# Editing a nanobody against dynein axonemal light chain 4-like

The target is dynein axonemal light chain 4-like from Myxine glutinosa.

Target sequence: MAEARDEQRNDDVDIPEDFALVRPPTSMPQEMKKATEELCIIACQKYPSDNELASQFIKEAMDKKFVAPWHVIIGESFSFNITYELQSVFFMFFGGRVAILVWQCL

Starting nanobody, numbered sequentially along the chain: QVQLVESGGGLVQAGGSLRLSCAASGRTSRISAMAWFRQAPGKEREFVAAVKKDGSTEYADSVKGRFTISRDNAKNTVFLQMNSLKPEDTAVYYCAASILSWGVTEEEYYLYWGQGTQVTVSS

The predicted pose of the binder on its target:
């Protein structure tokens, strides 16, 4: 059954403020992935107009909950090529406008 | 998009009891934890108790055995039963809610807060 679209020009579609879409190249254990997603949602809701503060919030919490160090990039348009530890990269979209990349590299 | 309203504060004699309530409304389905924090005059806000959606609870050491947190999922309401109250329990008590299933003692992880209700314990 085809997905029914409300209005394609967004007149009737309301994207939740906390909408998250985890995408490749995410590779993490399931528990870590869930924790990271929840954290990113909170950070973006706490600092909706300050990506530097949001990224700092995510990094500090990840460094506390999991073995440091972690790294975070938040933006609307970027490319990346990074080295990261196995099972320690996370990528998601938030609110339809920002992308968040979180990774561990010792 | 979540509103929290506390009630039940007031003045009580040392050794007495008081029951706080916090009603949540709005988009509550994503709330994983609800908690009480308190702030005494001149002090930083501190964690008191939390209850998760799965029913598990956590308490600050200073209130263990005297306070009980509980949750009525059908009414989206959390309660704090405070027994054996001491003057040191005097504070504004705040209800808070988070989508996180972890870190429930950390104030910075709570996005939604009530207005606070005053509890005063006289000797």
């Amino acid at each position: 059954m085809a997905e029914a679209r409300d209005e394609q020009r967004n007149d009737d579609v309301d994207i939740p403020e906390d909408f998250a879409l985890v995408r490749p190249p995410t590779s993490m254990p399931q528990e870590m992935k869930k924790a990271t997603e929840e954290l990113c949602i909170i950070a973006c809701q706490k600092y909706p107009s300050d990506n530097e503060l949001a990224s700092q919030f995510i990094k500090e919490a990840m460094d506390k909950k999991f073995v440091a160090p972690w790294h975070v990039i938040i933006g609307e348009s970027f490319s990346f090529n990074i080295t990261y530890e196995l099972q320690s990269v996370f990528f998601m979209f938030f609110g339809g406008r920002v992308a968040i990349l979180v990774w561990q590299c010792l | 998009q979540v509103q929290l309203v506390e009630s039940g504060g007031g003045l009580v004699q040392a050794g007495g009891s008081l029951r706080l309530s916090c009603a949540a409304s709005g988009r509550t389905s994503r709330i994983s934890a609800m908690a009480w924090f308190r702030q005494a005059p001149g002090k930083e806000r501190e964690f008191v108790a939390a209850v998760k959606k799965d029913g598990s609870t956590e308490y600050a050491d200073s209130v263990k055995g005297r306070f009980t947190i509980s949750r009525d999922n059908a009414k989206n309401t959390v309660f704090l039963q405070m027994n054996s109250l001491k003057p040191e329990d005097t504070a504004v008590y705040y209800c808070a809610a988070s989508i996180l299933s972890w870190g429930v003692t950390e104030e910075e992880y709570y996005l939604y807060w009530g207005q606070g209700t005053q509890v005063t314990v006289s000797s």

All structures here are computed, so every effect on binding is a prediction rather than a measurement.

## Step 1: L100Y and L111I

Both edits fall in the binder's CDR3, where L100 rests on target E38, L39 and I42, and L111 on target I42, Q45 and K46. In brief, predicted binding is far worse, and the starting design remains the incumbent. The variant cannot be placed reliably on the target. Tyrosine may be too bulky, or isoleucine's branching may fit poorly.

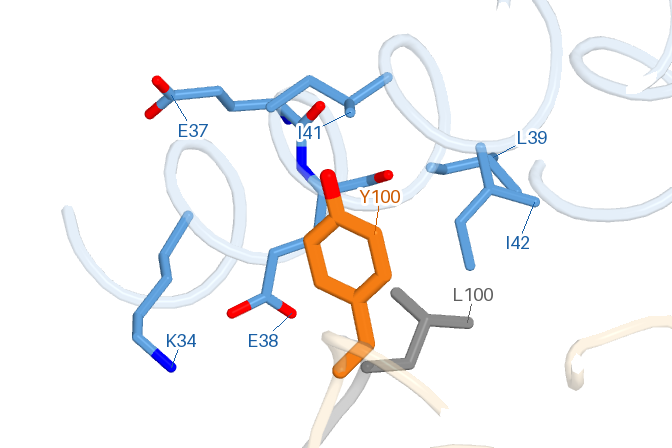
L100Y laid onto the earlier pose near target E38, L39 and I42, with the old side chain gray, the new one orange and target residues blue. Throughout, dashed lines are the polar contacts of just the one model drawn; the text follows the consensus of the predictions, so the two can differ.

## Step 2: E58N and E108A

Binder E58, in CDR2, has no stable target contact. E108, in CDR3, lies against target F57, forms a salt bridge with K64 and has a backbone hydrogen bond to K46. With these edits in place, predicted binding rises, and both are carried forward.

N58 stays off the interface. A108 keeps only the backbone bond, while binder E106 now pairs with target K64. This replacement salt bridge may offset the lost one, but neither edit can be credited alone.

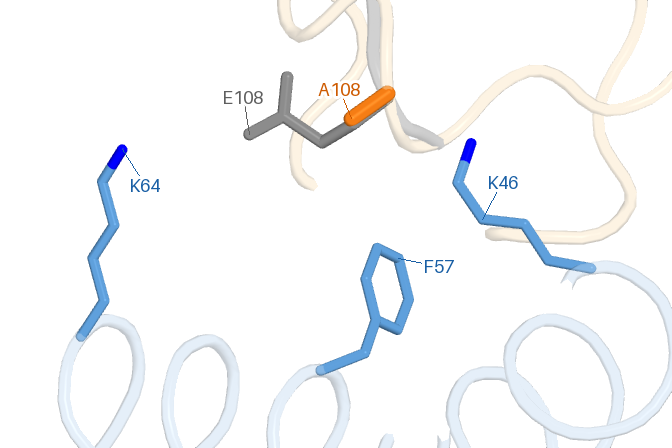
E108A with target K46, F57 and K64.

## Step 3: S29G and W102Y

Binder S29, in CDR1, makes no lasting contact, whereas W102, in CDR3, sits against target A35, L39 and K65. The pair sharply lowers predicted affinity and is dropped. No dependable binding mode emerges, so the smaller ring and a more flexible CDR1 both remain possible causes.

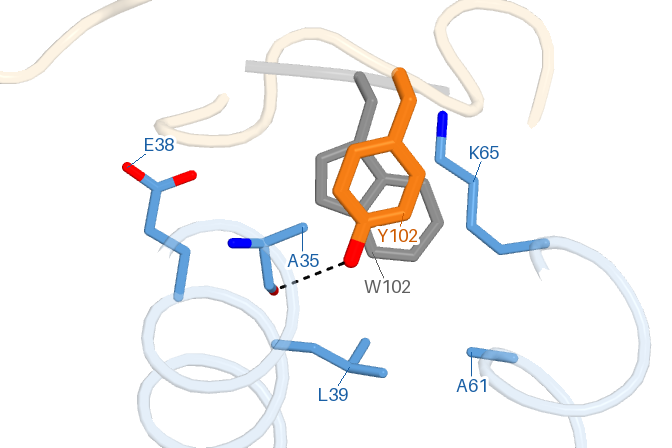
W102Y with target A35, L39 and K65.

## Step 4: K52L, W102Y and A108E

The same ring change accompanies an edit to K52, a CDR2 residue off the interface, and the return of glutamate at A108, which has a backbone bond to target K46. Computed binding is much weaker than the incumbent's. The complex is too uncertain to show why, although glutamate at 108 is compatible with the starting interface.

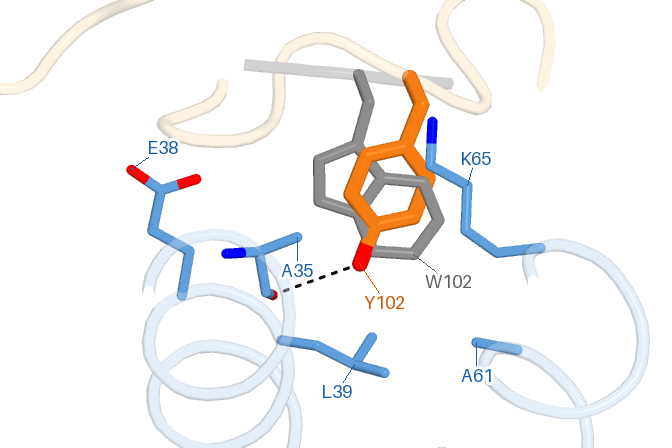
W102Y beside target A35, E38, L39 and K65.

## Step 5: S29G, D54S and W102Y

Binder S29 and the CDR2 residue D54 lack steady contacts, while W102 covers target A35, L39 and K65. The expected effect on affinity is strongly detrimental, and the incumbent stands. Placement is again unreliable, so removing the charge at 54 does not rescue the combination from step 3.

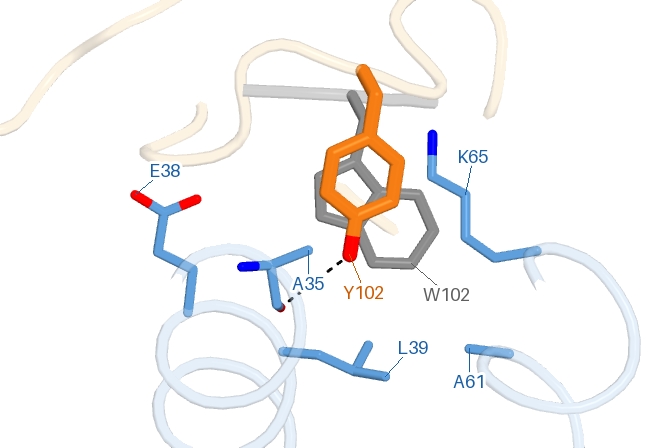
W102Y among target A35, L39, A61 and K65.

## Step 6: D54S and W102Y

This step repeats the edits to the non-contacting D54 and the interfacial W102, but leaves S29 alone. The prediction, in short, is far worse than for the incumbent. There are no trustworthy contacts to interpret, but the loss evidently does not require glycine at 29.

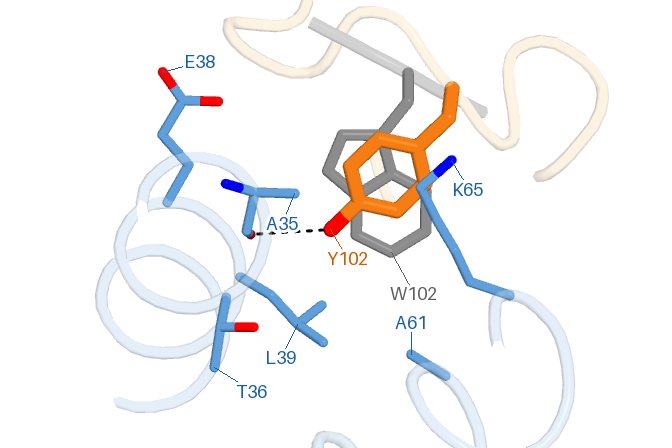
W102Y near target A35, T36, L39 and K65.

## Step 7: S56D, W102Y and A108E

Binder S56, in CDR2, has no regular partner on the target; W102 meets the patch around target L39, and A108 bonds to target K46. With these edits, modelled binding falls steeply, and none is kept. The orientation is unresolved. W102Y is common to these recent losses, which suggests a cost in these backgrounds, though it has not been tested alone.

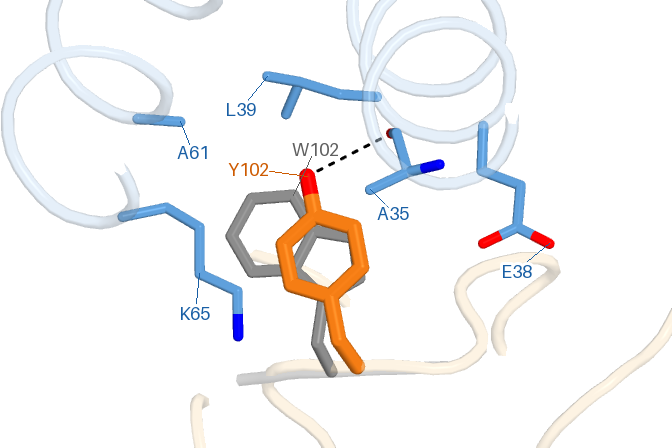
W102Y and target A35, E38, A61 and K65.

## Step 8: R27V, A108G and L111Y

Binder R27, in CDR1, forms a salt bridge with target D18. A108 bonds to target K46, and L111 lies along I42, Q45 and K46. Together the edits greatly reduce predicted affinity and are discarded. Without a credible complex, the lost charge, a looser backbone and crowding at 111 are all plausible explanations.

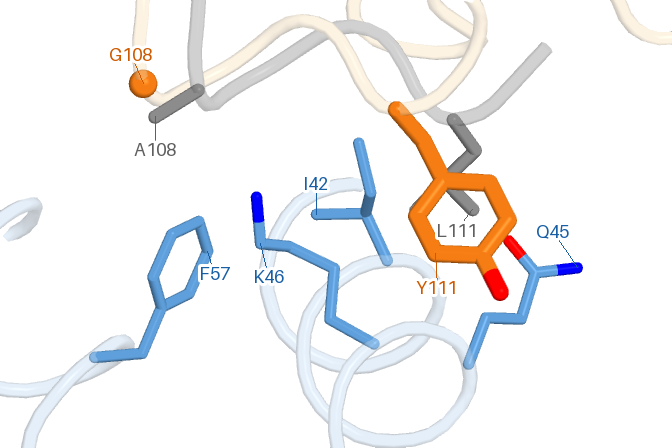
L111Y and A108G with target I42, Q45, K46 and F57.

## Step 9: R30L, W102Q and Y109F

In CDR1, R30 grazes target D18 and I41. In CDR3, W102 contacts target A35, L39 and K65, and Y109 contacts F57 and A61. The computation gives far weaker binding, leaving the incumbent unchanged. The new contacts cannot be read with confidence. Glutamine gives up an aromatic face and phenylalanine a hydroxyl, and either could matter, as could the missing arginine.

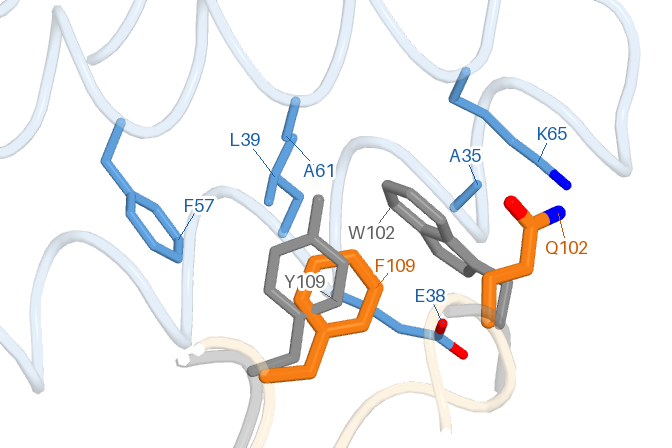
W102Q and Y109F laid onto the earlier pose, with target A35, L39, F57, A61 and K65.

## Step 10: I99L and L100Y

The CDR3 residue I99 presses on target I41 and I42, and its neighbour L100 on E38, L39 and I42. The predicted effect is severely detrimental, and the pair is set aside. No convincing arrangement is found. As L100Y also appears in step 1, a ring may be hard to accommodate against this helix, although neither step isolates it.

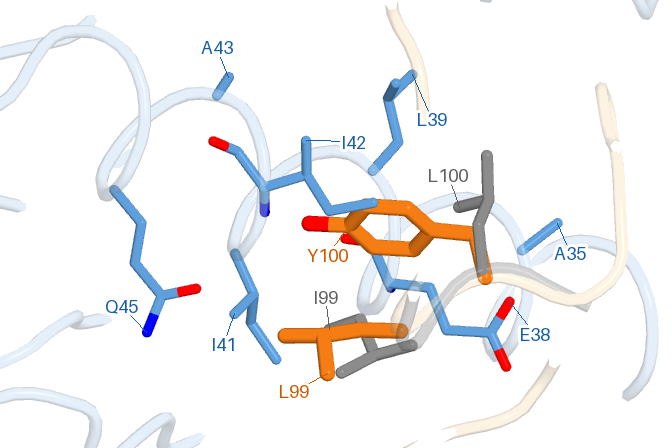
L100Y and I99L superimposed on the earlier pose, with target E38, L39, I41 and I42.

## Step 11: S98G, I99V and L111W

These CDR3 positions surround target I42: S98 brushes it, I99 also reaches target I41, and L111 extends to Q45 and K46. Put briefly, expected binding is far worse, so the incumbent holds. The variant has no well-defined position. Tryptophan may crowd the helix, while glycine and valine could weaken the loop's support.

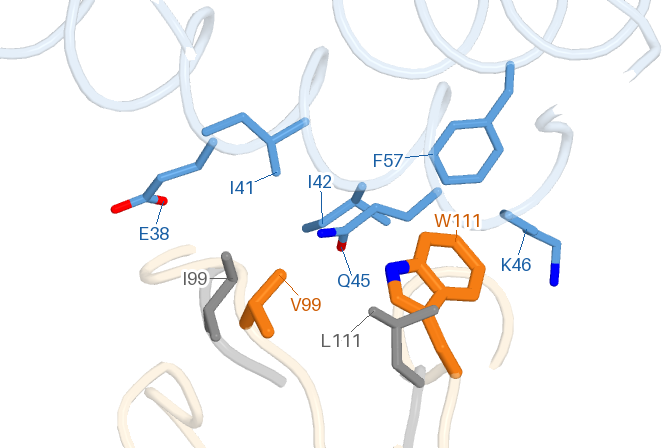
L111W and I99V with target I41, I42, Q45 and K46.

## Step 12: R27I and Y109W

Binder R27 pairs with target D18, and Y109 leans on target F57 and A61. With both replaced, predicted binding drops sharply, and neither edit survives. The geometry is uncertain, but isoleucine cannot form the salt bridge, and the larger indole may not fit beside F57.

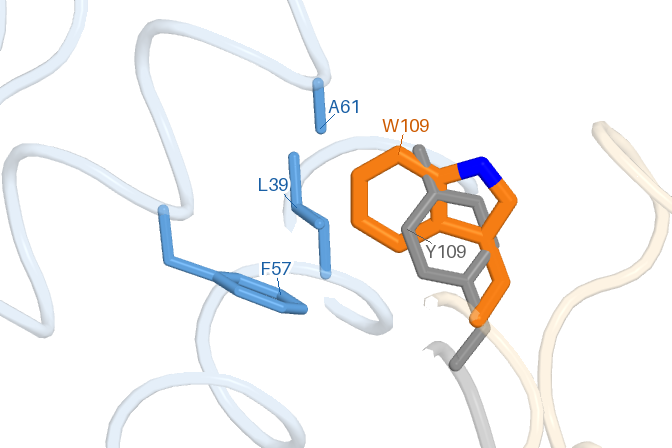
Y109W with target L39, F57 and A61.

## Step 13: R27D, I99L and L100F

These edits reverse the charge facing target D18 and reshape the aliphatic pair covering target E38, L39, I41 and I42. They lower modelled affinity by a wide margin and are rejected. No reliable complex results. Repulsion from D18 is plausible, as is a poor fit for another ring at 100 or for leucine at 99.

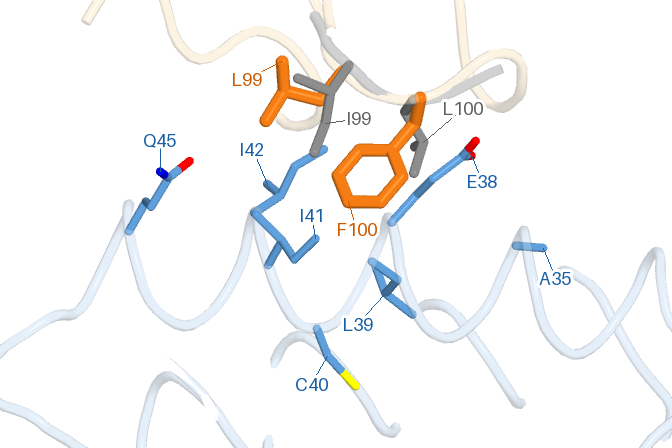
L100F and I99L laid onto the earlier pose, with target E38, L39, I41 and I42.

## Step 14: A33I, W102Y and A108E

Binder A33, in CDR1, has no steady contact. W102 touches target A35, L39 and K65, and A108 has its backbone bond to K46. Computed binding is tighter, and this variant becomes the incumbent.

Y102 retains target A35 and K65 but releases L39, which binder Y109 now reaches. E108 keeps the backbone bond and regains target F57, and binder S101 gains contact with target K34. Steps 4 and 7 also contain W102Y and A108E, but with a CDR2 edit in place of A33I. Since I33 stays off the target, it may support CDR3 from within the nanobody, though the contacts do not establish this.

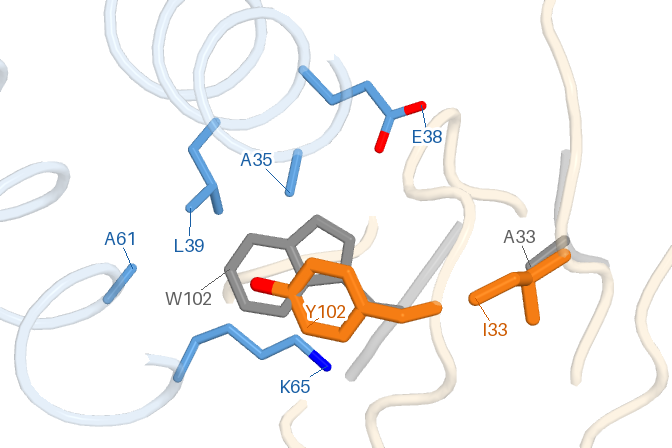
W102Y and A33I with target A35, L39 and K65.

## Step 15: L100I, S101R and L111T

Binder S101, in CDR3, touches target K34 and hydrogen-bonds to E38, including through the backbone. L100 and L111 both lie on target I42. The expected effect on affinity is heavily detrimental, and the incumbent is retained. The variant finds no clear placement. Arginine might complement E38, but may be too large here or be repelled by K34; the beta-branched replacements could also spoil the leucines' packing.

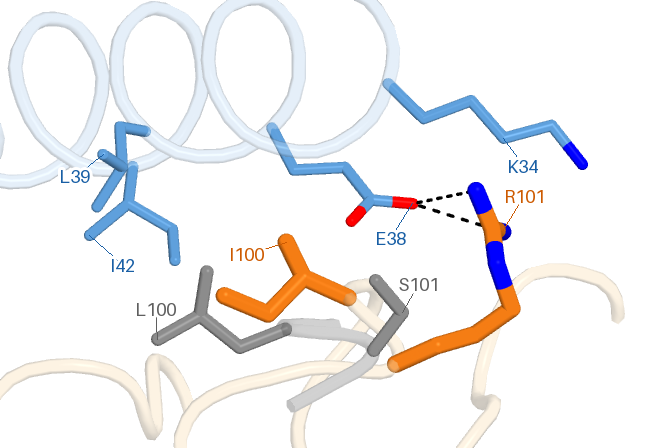
S101R and L100I with target K34, E38, L39 and I42.

## Step 16: S32N, S56D and G103L

These binder residues lie in CDR1, CDR2 and CDR3 respectively, and none consistently touches the target. With the edits in place, predicted binding rises, and all pass into the incumbent. N32 makes glancing contact with target E38, while D56 and L103 remain off the interface. So small a change in contacts does not explain the gain.

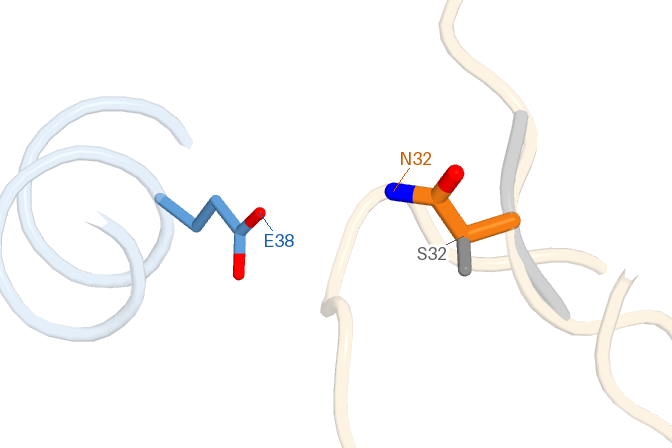
S32N with target E38.

## Step 17: D56S, I99V and Y102W

Binder D56 has no stable contact, I99 now rests on target E38, I41 and I42, and Y102 on target A35 and K65. The combination lowers predicted affinity and is not adopted.

W102 recovers target L39, and binder Y112 gains a hydrogen bond to target Q45. However, V99 loses target I41 and S101 loses target K34. The lost packing may outweigh the gains, although D56S could also contribute.

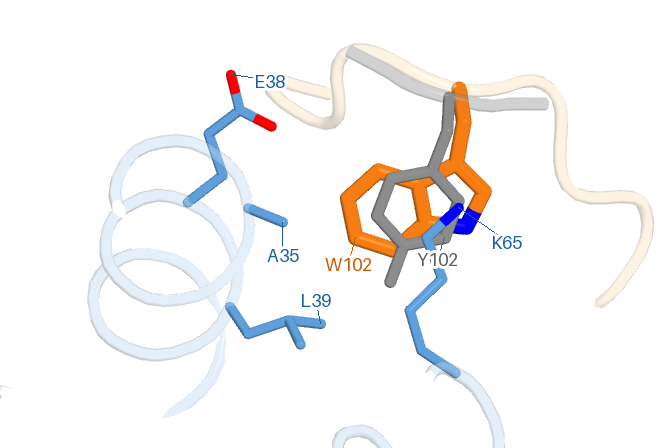
Y102W with target A35, E38, L39 and K65.

## The final design

The best design is the incumbent from step 16: QVQLVESGGGLVQAGGSLRLSCAASGRTSRINIMAWFRQAPGKEREFVAAVKKDGDTNYADSVKGRFTISRDNAKNTVFLQMNSLKPEDTAVYYCAASILSYLVTEEEYYLYWGQGTQVTVSS

It carries S32N, A33I, S56D, E58N, W102Y and G103L, with position 108 back to glutamate. Its predicted binding is far better than that of the starting design, and its interface is modelled with moderate confidence.

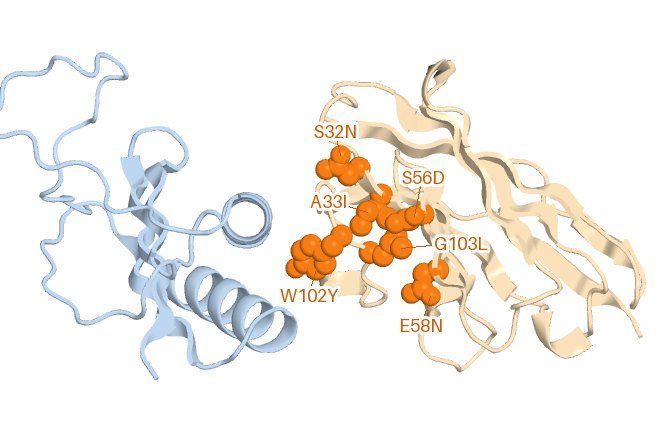
The final complex, with the target pale blue, the binder pale orange and side chains that differ from the start as orange spheres.

## What this target wants from a binder

The predictions favor a largely hydrophobic CDR3 laid across the target's helices. Binder I99, L100 and L111 supply medium-sized aliphatic side chains around target I42, and the small, polar S101 hydrogen-bonds to target E38. Binder Y109 covers target L39, F57 and A61, with E108 also against F57, although alanine is tolerated at 108. Position 102 suits an aromatic ring against target A35 and K65, either tryptophan or, in designs that also carry I33, tyrosine.

The predictions disfavor combinations that put rings at binder positions 100 or 111, arginine at 101 or tryptophan at 109, or that replace I99 or R27. Because edits always arrive in groups, these cautions are not verdicts on single residues. Every predicted gain preserves I99, L100, S101, Y109 and L111 and includes an edit away from the interface, which suggests keeping that core while varying the residues around it.